The target is bacterial 50S ribosomal protein L11 methyltransferase.

Target sequence: MTEPRAFVREHTRLSPVPLVPEILLHQAEEAIALWERTEVSSPGRQAPPFWGFAWAGGQALARYVLDNPALVSGRGVLDLAAGSGLVAIAAAKAGAAPVTAVDIDPLSLAAVAANASANAVAVTAVERDILDDPPDTEVLLTGGAVLAGDVFYSREMARRVMSYLRRAAAGGAKVLVGDPGRAYLPRSGLREVATYDVPVVATLEDAAVKHTTVWQVPAE

Starting minibinder: MRKFVIGKINTEGMDADEVEEAAIEAAKELVGKELYEEYANDPDYEGIVDFYDFGGDLYIFTTIDKRR

Predicted structure:
């Protein structure tokens, strides 16, 4: 295995997040080039390297959490499909404890570790597919939150994520998602709680502003 | 492996079925219907064309170099 932590540092540069400049992330410049490099270092095809960029949903959700720390202060937080860990880091800065970032990509876990260190916060990174598991016990026990930014990038992911999020909300967790209006974002069953105009750079497109919504998954 | 962005579909006002139908049709037009059907049904060709929604636009990727 290529050393994941070294790979992250070698192919990224530490820089502030546009909507959330309080947070530094190890970010890449070109998504396609980074994606191609991950496939050189790993067997088989790899999903896009979401961990290398500050996507619009995660930025909006992080901004919302930092501006509303009572949501998470003193409570357990799970950052689902964490990517770079941006949302987890925001929760930790807002006073959440413990904060767990979960992703299936070992490079995402390395990025979370590097980014948490760069921001002097504690985040536990766990390499695991939890989407068929019961809702996180620590979140439920502390009256905490499940946070998910930019998770609706494919039909299958959206279906599996929403199943988990609905079960967590039914169990009493506060469940928030951030998304700029992806096709697979559910058209109903979500309550809007905030909107932001999010600067997005170093993506597949020229720098742009994405109108991005933070949604709550209501308890049913 | 070198990847080419061969299409982008604005997803505003479309449900997921409509978006994917449009993406499949665009992919068939761009790589050719016969080649598309070959890799869609053959695990040896899996992942040669992929779809991902990168923030409100669905992108179509391929490793097939159509410029040759």
């Amino acid at each position: 295995m290529t050393e994941p932590r070294a790979f992250v540092r070698e192919h990224t540069r530490l820089s502030p997040v546009p909507l959330v400049p309080e947070i530094l992330l190890h970010q890449a410049e070109e998504a396609i080039a980074l994606w191609e490099r991950t496939e050189v270092s790993s067997p088989g095809r790899q999903a896009p390297p979401f961990w290398g960029f500050a996507w619009a949903g995660g930025q909006a959700l992080a901004r919302y959490v930092l501006d509303n720390p009572a949501l998470v202060s003193g409570r357990g937080v799970l950052d689902l499909a964490a990517g770079s860990g941006l949302v987890a880091i925001a929760a930790a800065k807002a006073g959440a404890a413990p904060v767990t970032a979960v992703d299936i990509d070992p490079l995402s876990l390395a990025a979370v570790a590097a980014n948490a260190s760069a921001n002097a916060v504690a985040v536990t990174a766990v390499e695991r597919d939890i989407l068929d598991d019961p809702p996180d016990t620590e979140v439920l026990l502390t009256g905490g939150a499940v946070l998910a930014g930019d998770v609706f990038y494919s039909r299958e992911m959206a279906r599996r994520v929403m199943s988990y999020l609905r079960r967590a909300a039914a169990g009493g967790a506060k469940v928030l998602v951030g998304d700029p209006g992806r096709a697979y974002l559910p058209r109903s069953g979500l309550r809007e709680v905030a909107t932001y105009d999010v600067p997005v750079v170093a993506t597949l497109e020229d720098a742009a502003v994405k109108h991005t919504t933070v949604w709550q998954v209501p308890a049913e | 492996m070198r990847k080419f962005v061969i299409g982008k579909i604005n997803t505003e006002g479309m449900d997921a079925d409509e978006v994917e139908e449009a993406a499949i049709e665009a992919a068939k037009e761009l790589v050719g219907k016969e080649l598309y059907e070959e890799y869609a049904n053959d695990p040896d060709y899996e992942g040669i064309v992929d779809f991902y929604d990168f923030g409100g636009d669905l992108y179509i990727f391929t490793t097939i170099d159509k410029r040759r």

All structures and binding effects described here are computed, and none was measured in an experiment.

The first design makes the mutation Glu20→Trp in the starting binder, which serves as the baseline. Glu20, on helix 1, forms a salt bridge with target Arg155 and both hydrogen-bonds to and rests against target Tyr184. The design is predicted to bind worse. No reliable placement emerges for it, possibly because a bulky, uncharged ring cannot replace the carboxylate's polar contacts.

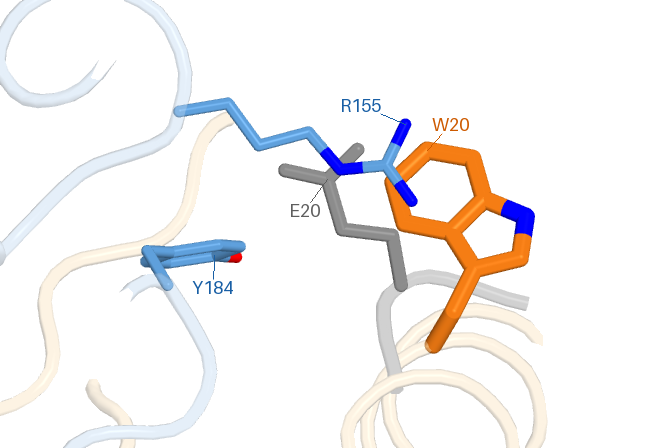
Glu20→Trp beside target Arg155 and Tyr184, with the old side chain gray, the new one orange and target residues blue. Each close-up shows one of several predicted models, with close polar atoms joined by dashes; the discussion ignores those that don't recur across predictions.

Ile48→Tyr + Asp53→Ala + Phe54→Met alters strand 2 and the following loop. Ile48 grazes target Arg45, and Phe54 lies against target Pro48, Phe50, Trp55 and Leu204. Asp53 pairs backbones with target Tyr153, hydrogen-bonds with Arg182 and Ala183, and touches Tyr184. The calculation disfavors this design. Its placement is too uncertain to read contacts from, and no single mutation can be blamed.

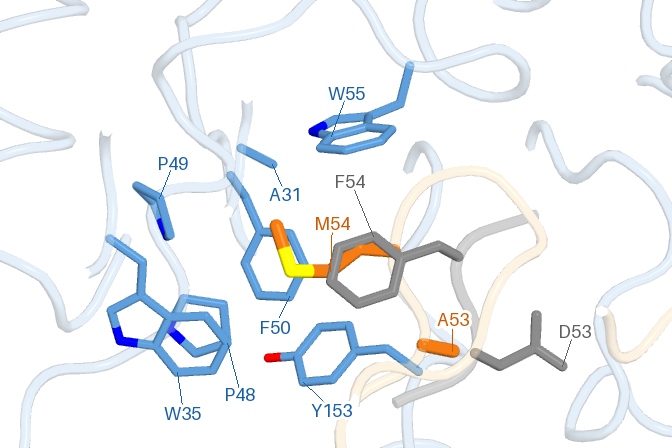
Phe54→Met and Asp53→Ala near target Trp35, Pro48, Phe50, Trp55 and Tyr153.

Glu20→Ile replaces the acid facing target Arg155 and Tyr184 with a branched hydrocarbon. It comes out behind in the prediction, again without a dependable pose. Together with the tryptophan result, this suggests that the missing acid matters more than the size of its replacement.

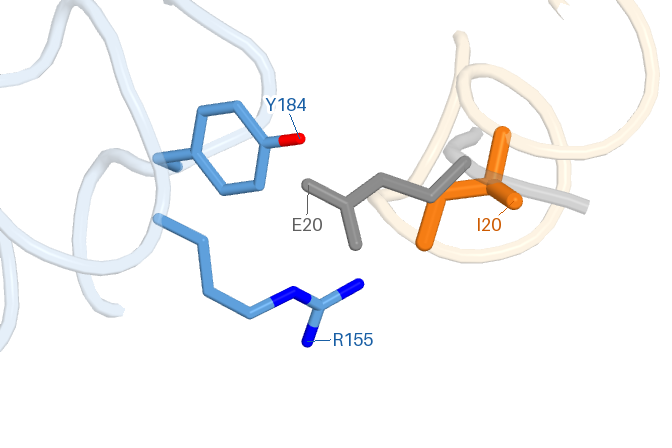
Glu20→Ile beside target Arg155 and Tyr184.

Phe61→Lys changes a strand 3 residue that lies against target Ile32 and Trp35. The design is a far better predicted binder and becomes the baseline. The binder shifts, and Lys61 keeps contact with target Trp35 while adding a salt bridge to Glu39 and a hydrogen bond to the Gln46 backbone. Binder Lys3 loses its contacts, while binder Arg2 engages target Glu39 and Ser42. A flexible, polar-tipped chain probably suits this spot better than a rigid ring, though the shift itself may contribute.

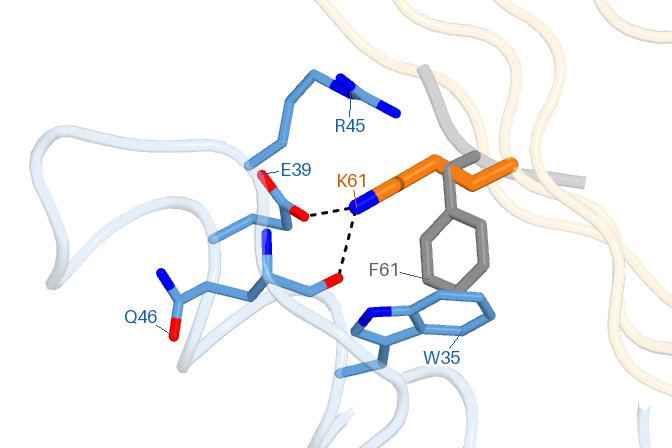
Phe61→Lys near target Trp35, Glu39, Arg45 and Gln46, with the old binder laid onto the new pose.

In Asp17→Asn + Phe54→Leu, the old aspartate on helix 1 pairs with target Arg155, and the phenylalanine now touches target Phe50 and Trp55. The design comes out ahead in the prediction, and both mutations carry forward. Asn17 only brushes Arg155, while Leu54 keeps both aromatic partners. Binder Lys8, Tyr52 and Tyr59 gain contact with target Ile32, Ala47 and Trp35, respectively. Closer seating may explain the gain, but neither mutation is tested alone.

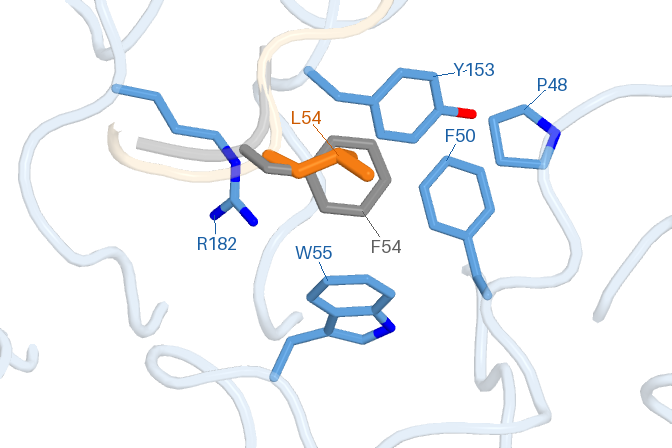
Phe54→Leu near target Pro48, Phe50 and Trp55.

Lys61→Met swaps out the lysine that touches target Trp35 and bonds to Glu39 and Gln46. The result is a poorer predicted binder. Met61 lies against target Trp35 and Arg45 but lacks the polar bonds, which seem to count in this sequence background.

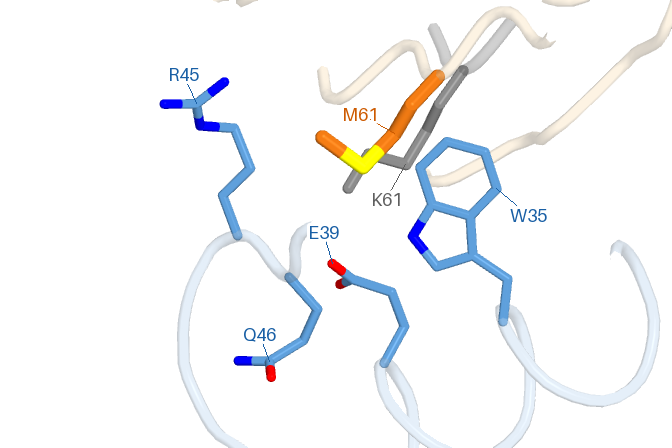
Lys61→Met among target Trp35, Glu39, Arg45 and Gln46.

Next comes Ile6→Val + Asp15→Thr + Asp53→Glu. Ile6, on strand 1, contacts target Ile32, Trp35 and Glu36, loop residue Asp15 grazes target Ala183, and Asp53 bonds to that alanine's backbone. The calculation strongly disfavors the combination. Val6 and Thr15 keep their predecessors' contacts. Glu53 gains a salt bridge to target Arg182 but loses the Ala183 bond and the packing against Tyr153, while binder Arg2 loses its bonds to target Glu39 and Pro43. The longer acid may fit poorly, although its effect is not isolated.

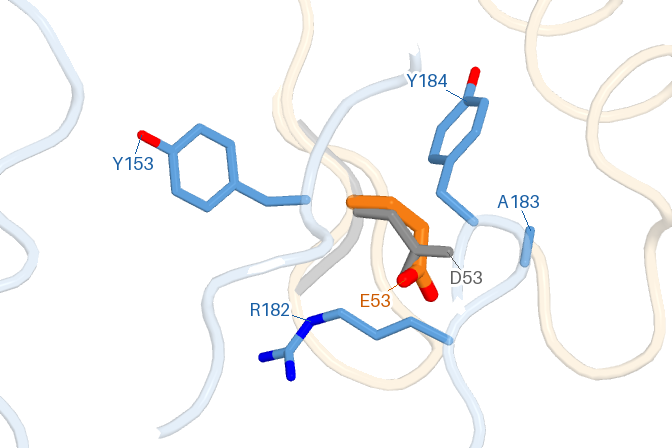
Asp53→Glu among target Tyr153, Arg182, Ala183 and Tyr184.

Lys61→Asn puts a short amide in place of the lysine paired with target Glu39. Predicted binding is about the same, and the baseline keeps lysine. Asn61 touches target Trp35 and hydrogen-bonds to Glu39, suggesting that a positive charge is not essential here.

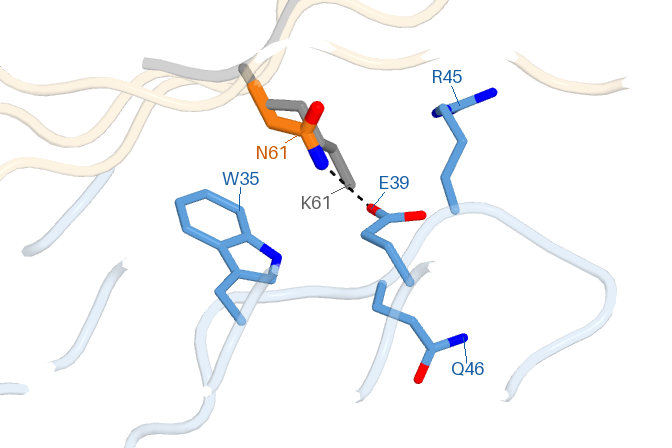
Lys61→Asn among target Trp35, Glu39, Arg45 and Gln46.

Lys8→Trp + Asp50→Trp replaces a strand 1 contact with target Ile32 and a strand 2 salt bridge with target Arg45. The design is predicted to bind far worse. Trp8 reaches target Ile32, Thr203 and Leu204, but Trp50 finds no stable partner, and binder Arg2 loses its bonds to target Glu39 and Ser42. The lost charge pairs plausibly outweigh the added packing.

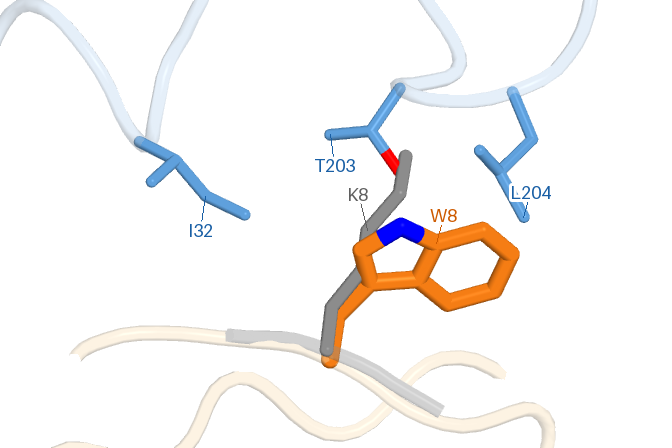
Lys8→Trp near target Ile32, Thr203 and Leu204.

Glu20→Asp + Gly47→Val + Leu54→Met changes the acid at target Arg155 and Tyr184, a strand 2 glycine with no lasting contact, and the leucine on target Phe50 and Trp55. The calculation favors this design, making it the new baseline. Asp20 keeps the salt bridge and hydrogen bond, while packing against Tyr184 passes to binder Val19. Met54 retains the leucine's partners, and Val47 gains none. The shorter acid may let helix 1 settle closer, but the credit cannot be divided among the mutations.

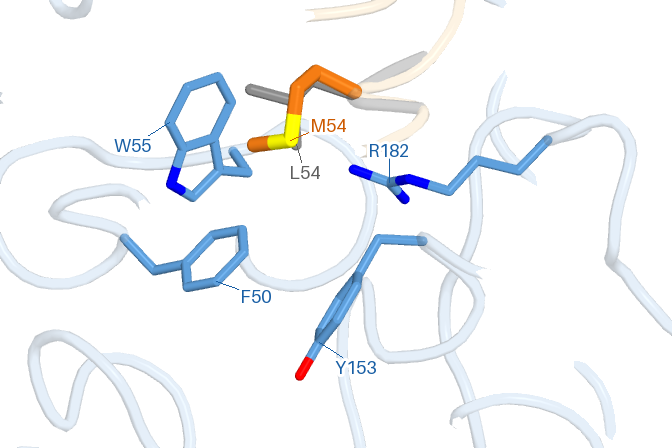
Leu54→Met near target Phe50, Trp55, Tyr153 and Arg182.

On this baseline, Lys61→Met again replaces the lysine bonded to target Glu39 and Gln46. The prediction is roughly level, so lysine stays. Met61 now touches target Glu39 as well as Trp35 and Arg45, and binder Tyr52 regains target Ala47. This extra packing may offset the missing polar bonds.

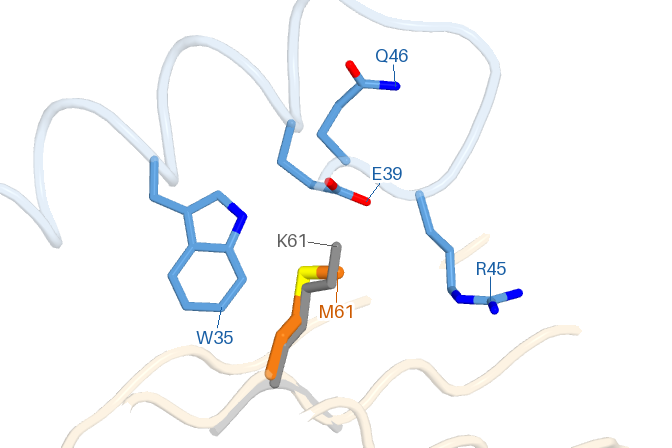
Lys61→Met beside target Trp35, Glu39, Arg45 and Gln46.

Phe4→Val + Ile6→Leu alters strand 1, where Phe4 covers target Glu36, Glu39 and Val40, and Ile6 meets target Ile32, Trp35 and Glu36. Predicted binding hardly changes, and neither mutation is kept. Val4 only skims Glu39, Leu6 loses Ile32, and binder Arg2 gives up hydrogen bonds to the target backbone. New contacts, including a salt bridge from binder Glu12 to target Lys210, may compensate.

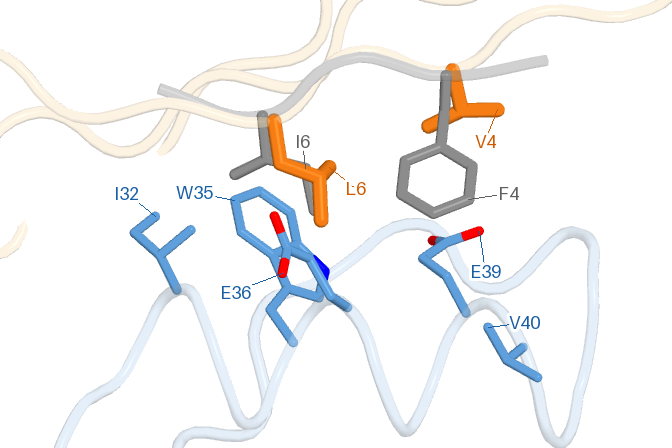
Ile6→Leu and Phe4→Val along target Ile32, Trp35, Glu36, Glu39 and Val40.

Ile6→Leu + Asp20→Glu + Lys61→Phe changes residues that contact target Ile32, Arg155 and Glu39, respectively. It comes out behind in the prediction. Leu6 again misses Ile32, and Glu20 keeps the polar bonds. Phe61 lies against target Trp35, Glu39 and Arg45, but neither it nor binder Arg2 forms a salt bridge with Glu39. The earlier Phe61→Lys result makes the ring a likely contributor.

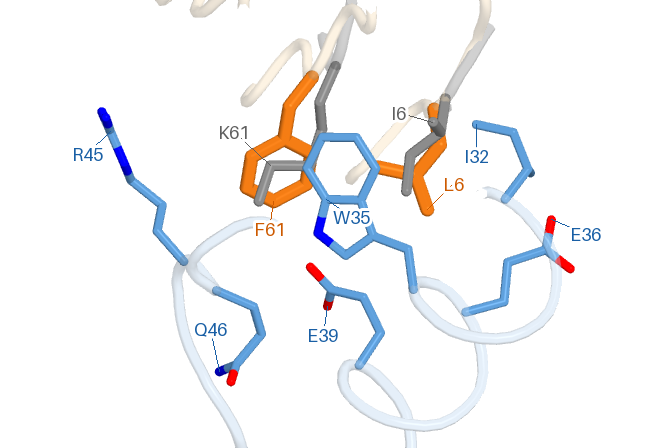
Lys61→Phe and Ile6→Leu near target Ile32, Trp35, Glu39 and Arg45.

Asp20→Val + Asp53→Tyr exchanges both the acid at target Arg155 and Tyr184 and the acid bonded to target Tyr153, Arg182 and Ala183. This is a far poorer predicted binder. The pose moves, Val20 has no consistent partner, and Tyr53 merely rests on Ala183 and Tyr184. Losing both sets of polar bonds probably unseats this side of the interface.

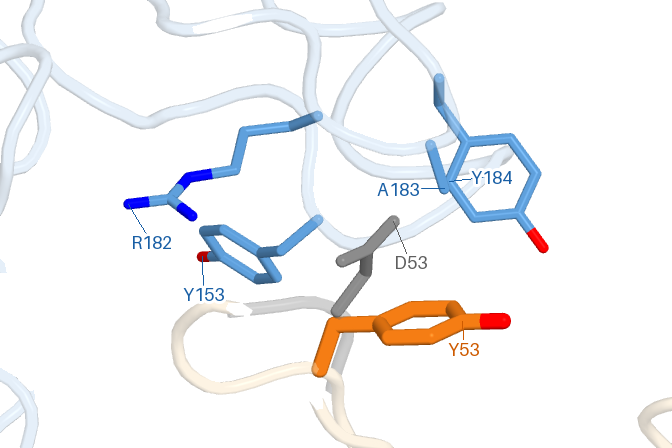
Asp53→Tyr among target Tyr153, Arg182, Ala183 and Tyr184.

Tyr52→Val + Asp53→Glu changes that same Asp53 and its strand 2 neighbor, whose ring touches target Trp35, Pro48, Phe50 and Tyr153. The pair is disfavored by the calculation. Val52 no longer reaches Trp35, binder Tyr59 loses it too, and Glu53 again lacks the bond to target Ala183. Either mutation could be responsible.

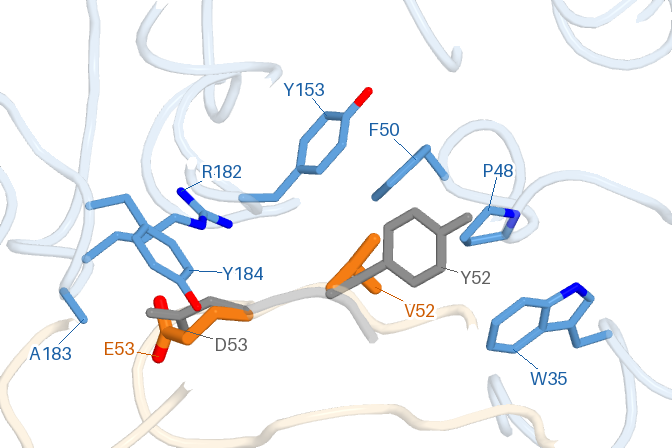
Asp53→Glu and Tyr52→Val near target Trp35, Pro48, Phe50, Tyr153 and Ala183.

Phe4→Val alone replaces the ring over target Glu36, Glu39 and Val40. It comes out about even in the prediction, leaving the baseline in place. Val4 touches only Glu39, and binder Arg2 loses hydrogen bonds to the target backbone but keeps its salt bridge. Both the ring and those hydrogen bonds appear dispensable.

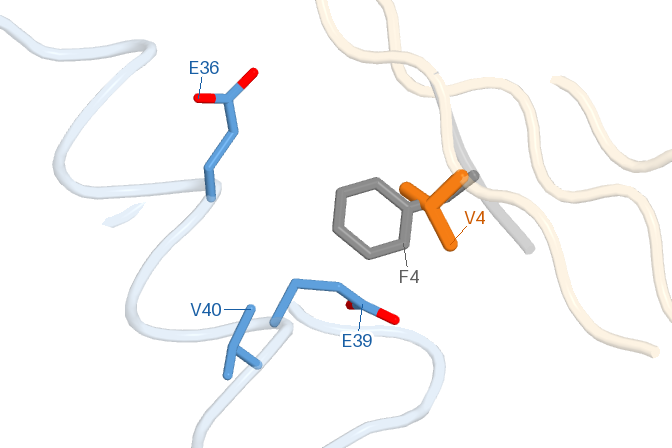
Phe4→Val beside target Glu36, Glu39 and Val40.

In Ile48→Gln + Asp53→Thr + Lys61→Arg, the old residues touch target Arg45, bond to target Ala183 and pair with target Glu39, respectively. The design is predicted to bind worse. Gln48 adds a hydrogen bond to Arg45, while Thr53 loses the Ala183 bond and the packing against target Tyr153. Arg61 keeps the salt bridge but brings its positive charge close to Arg45. That repulsion or the lost Asp53 contacts could explain the result.

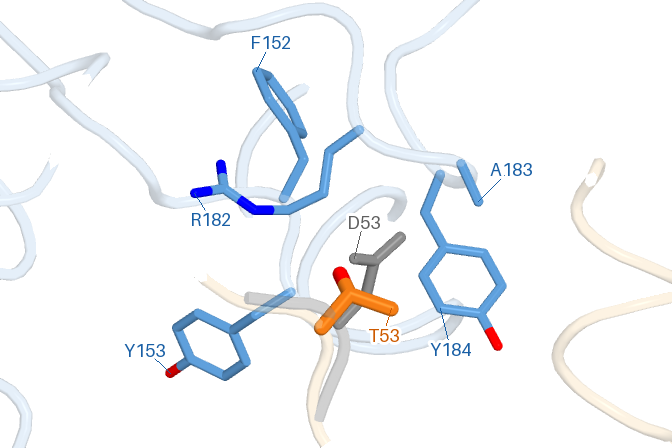
Asp53→Thr among target Tyr153, Arg182, Ala183 and Tyr184.

The best design overall carries Asp17→Asn + Glu20→Asp + Gly47→Val + Phe54→Met + Phe61→Lys. It is predicted to bind far better than the start, and its interface is modelled with confidence.

Final sequence: MRKFVIGKINTEGMDANEVDEAAIEAAKELVGKELYEEYANDPDYEVIVDFYDMGGDLYIKTTIDKRR

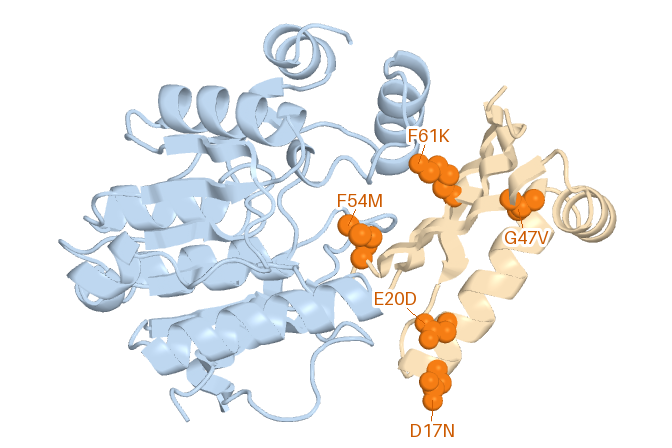
The final complex, with the target pale blue, the binder pale orange and side chains that differ from the start as orange spheres.

The predictions favor a binder with polar anchors on either side of a hydrophobic center. On one side, they prefer an acid at binder position 20, facing target Arg155 and Tyr184, and aspartate at 53, fitted against target Tyr153, Arg182 and Ala183. Every design replacing Asp53 falls behind, though each also carries other mutations. In the center, the favored designs keep Tyr52 against target Trp35, Pro48 and Tyr153, and place leucine or methionine at 54 against target Phe50 and Trp55.

On the other side, lysine at binder position 61 gives the clearest predicted gain, lying along target Trp35 and reaching Glu39. Asparagine does about as well, and methionine does so in one background only. The best design also pairs binder Arg2 with target Glu39 and binder Asp50 with target Arg45, while positions 4 and 6 tolerate valine and leucine, respectively. The predictions argue against hydrophobic residues at 20 and phenylalanine at 61 and, less directly, against replacing Asp53, shrinking Tyr52 or trading the Asp50 salt bridge for aromatic bulk.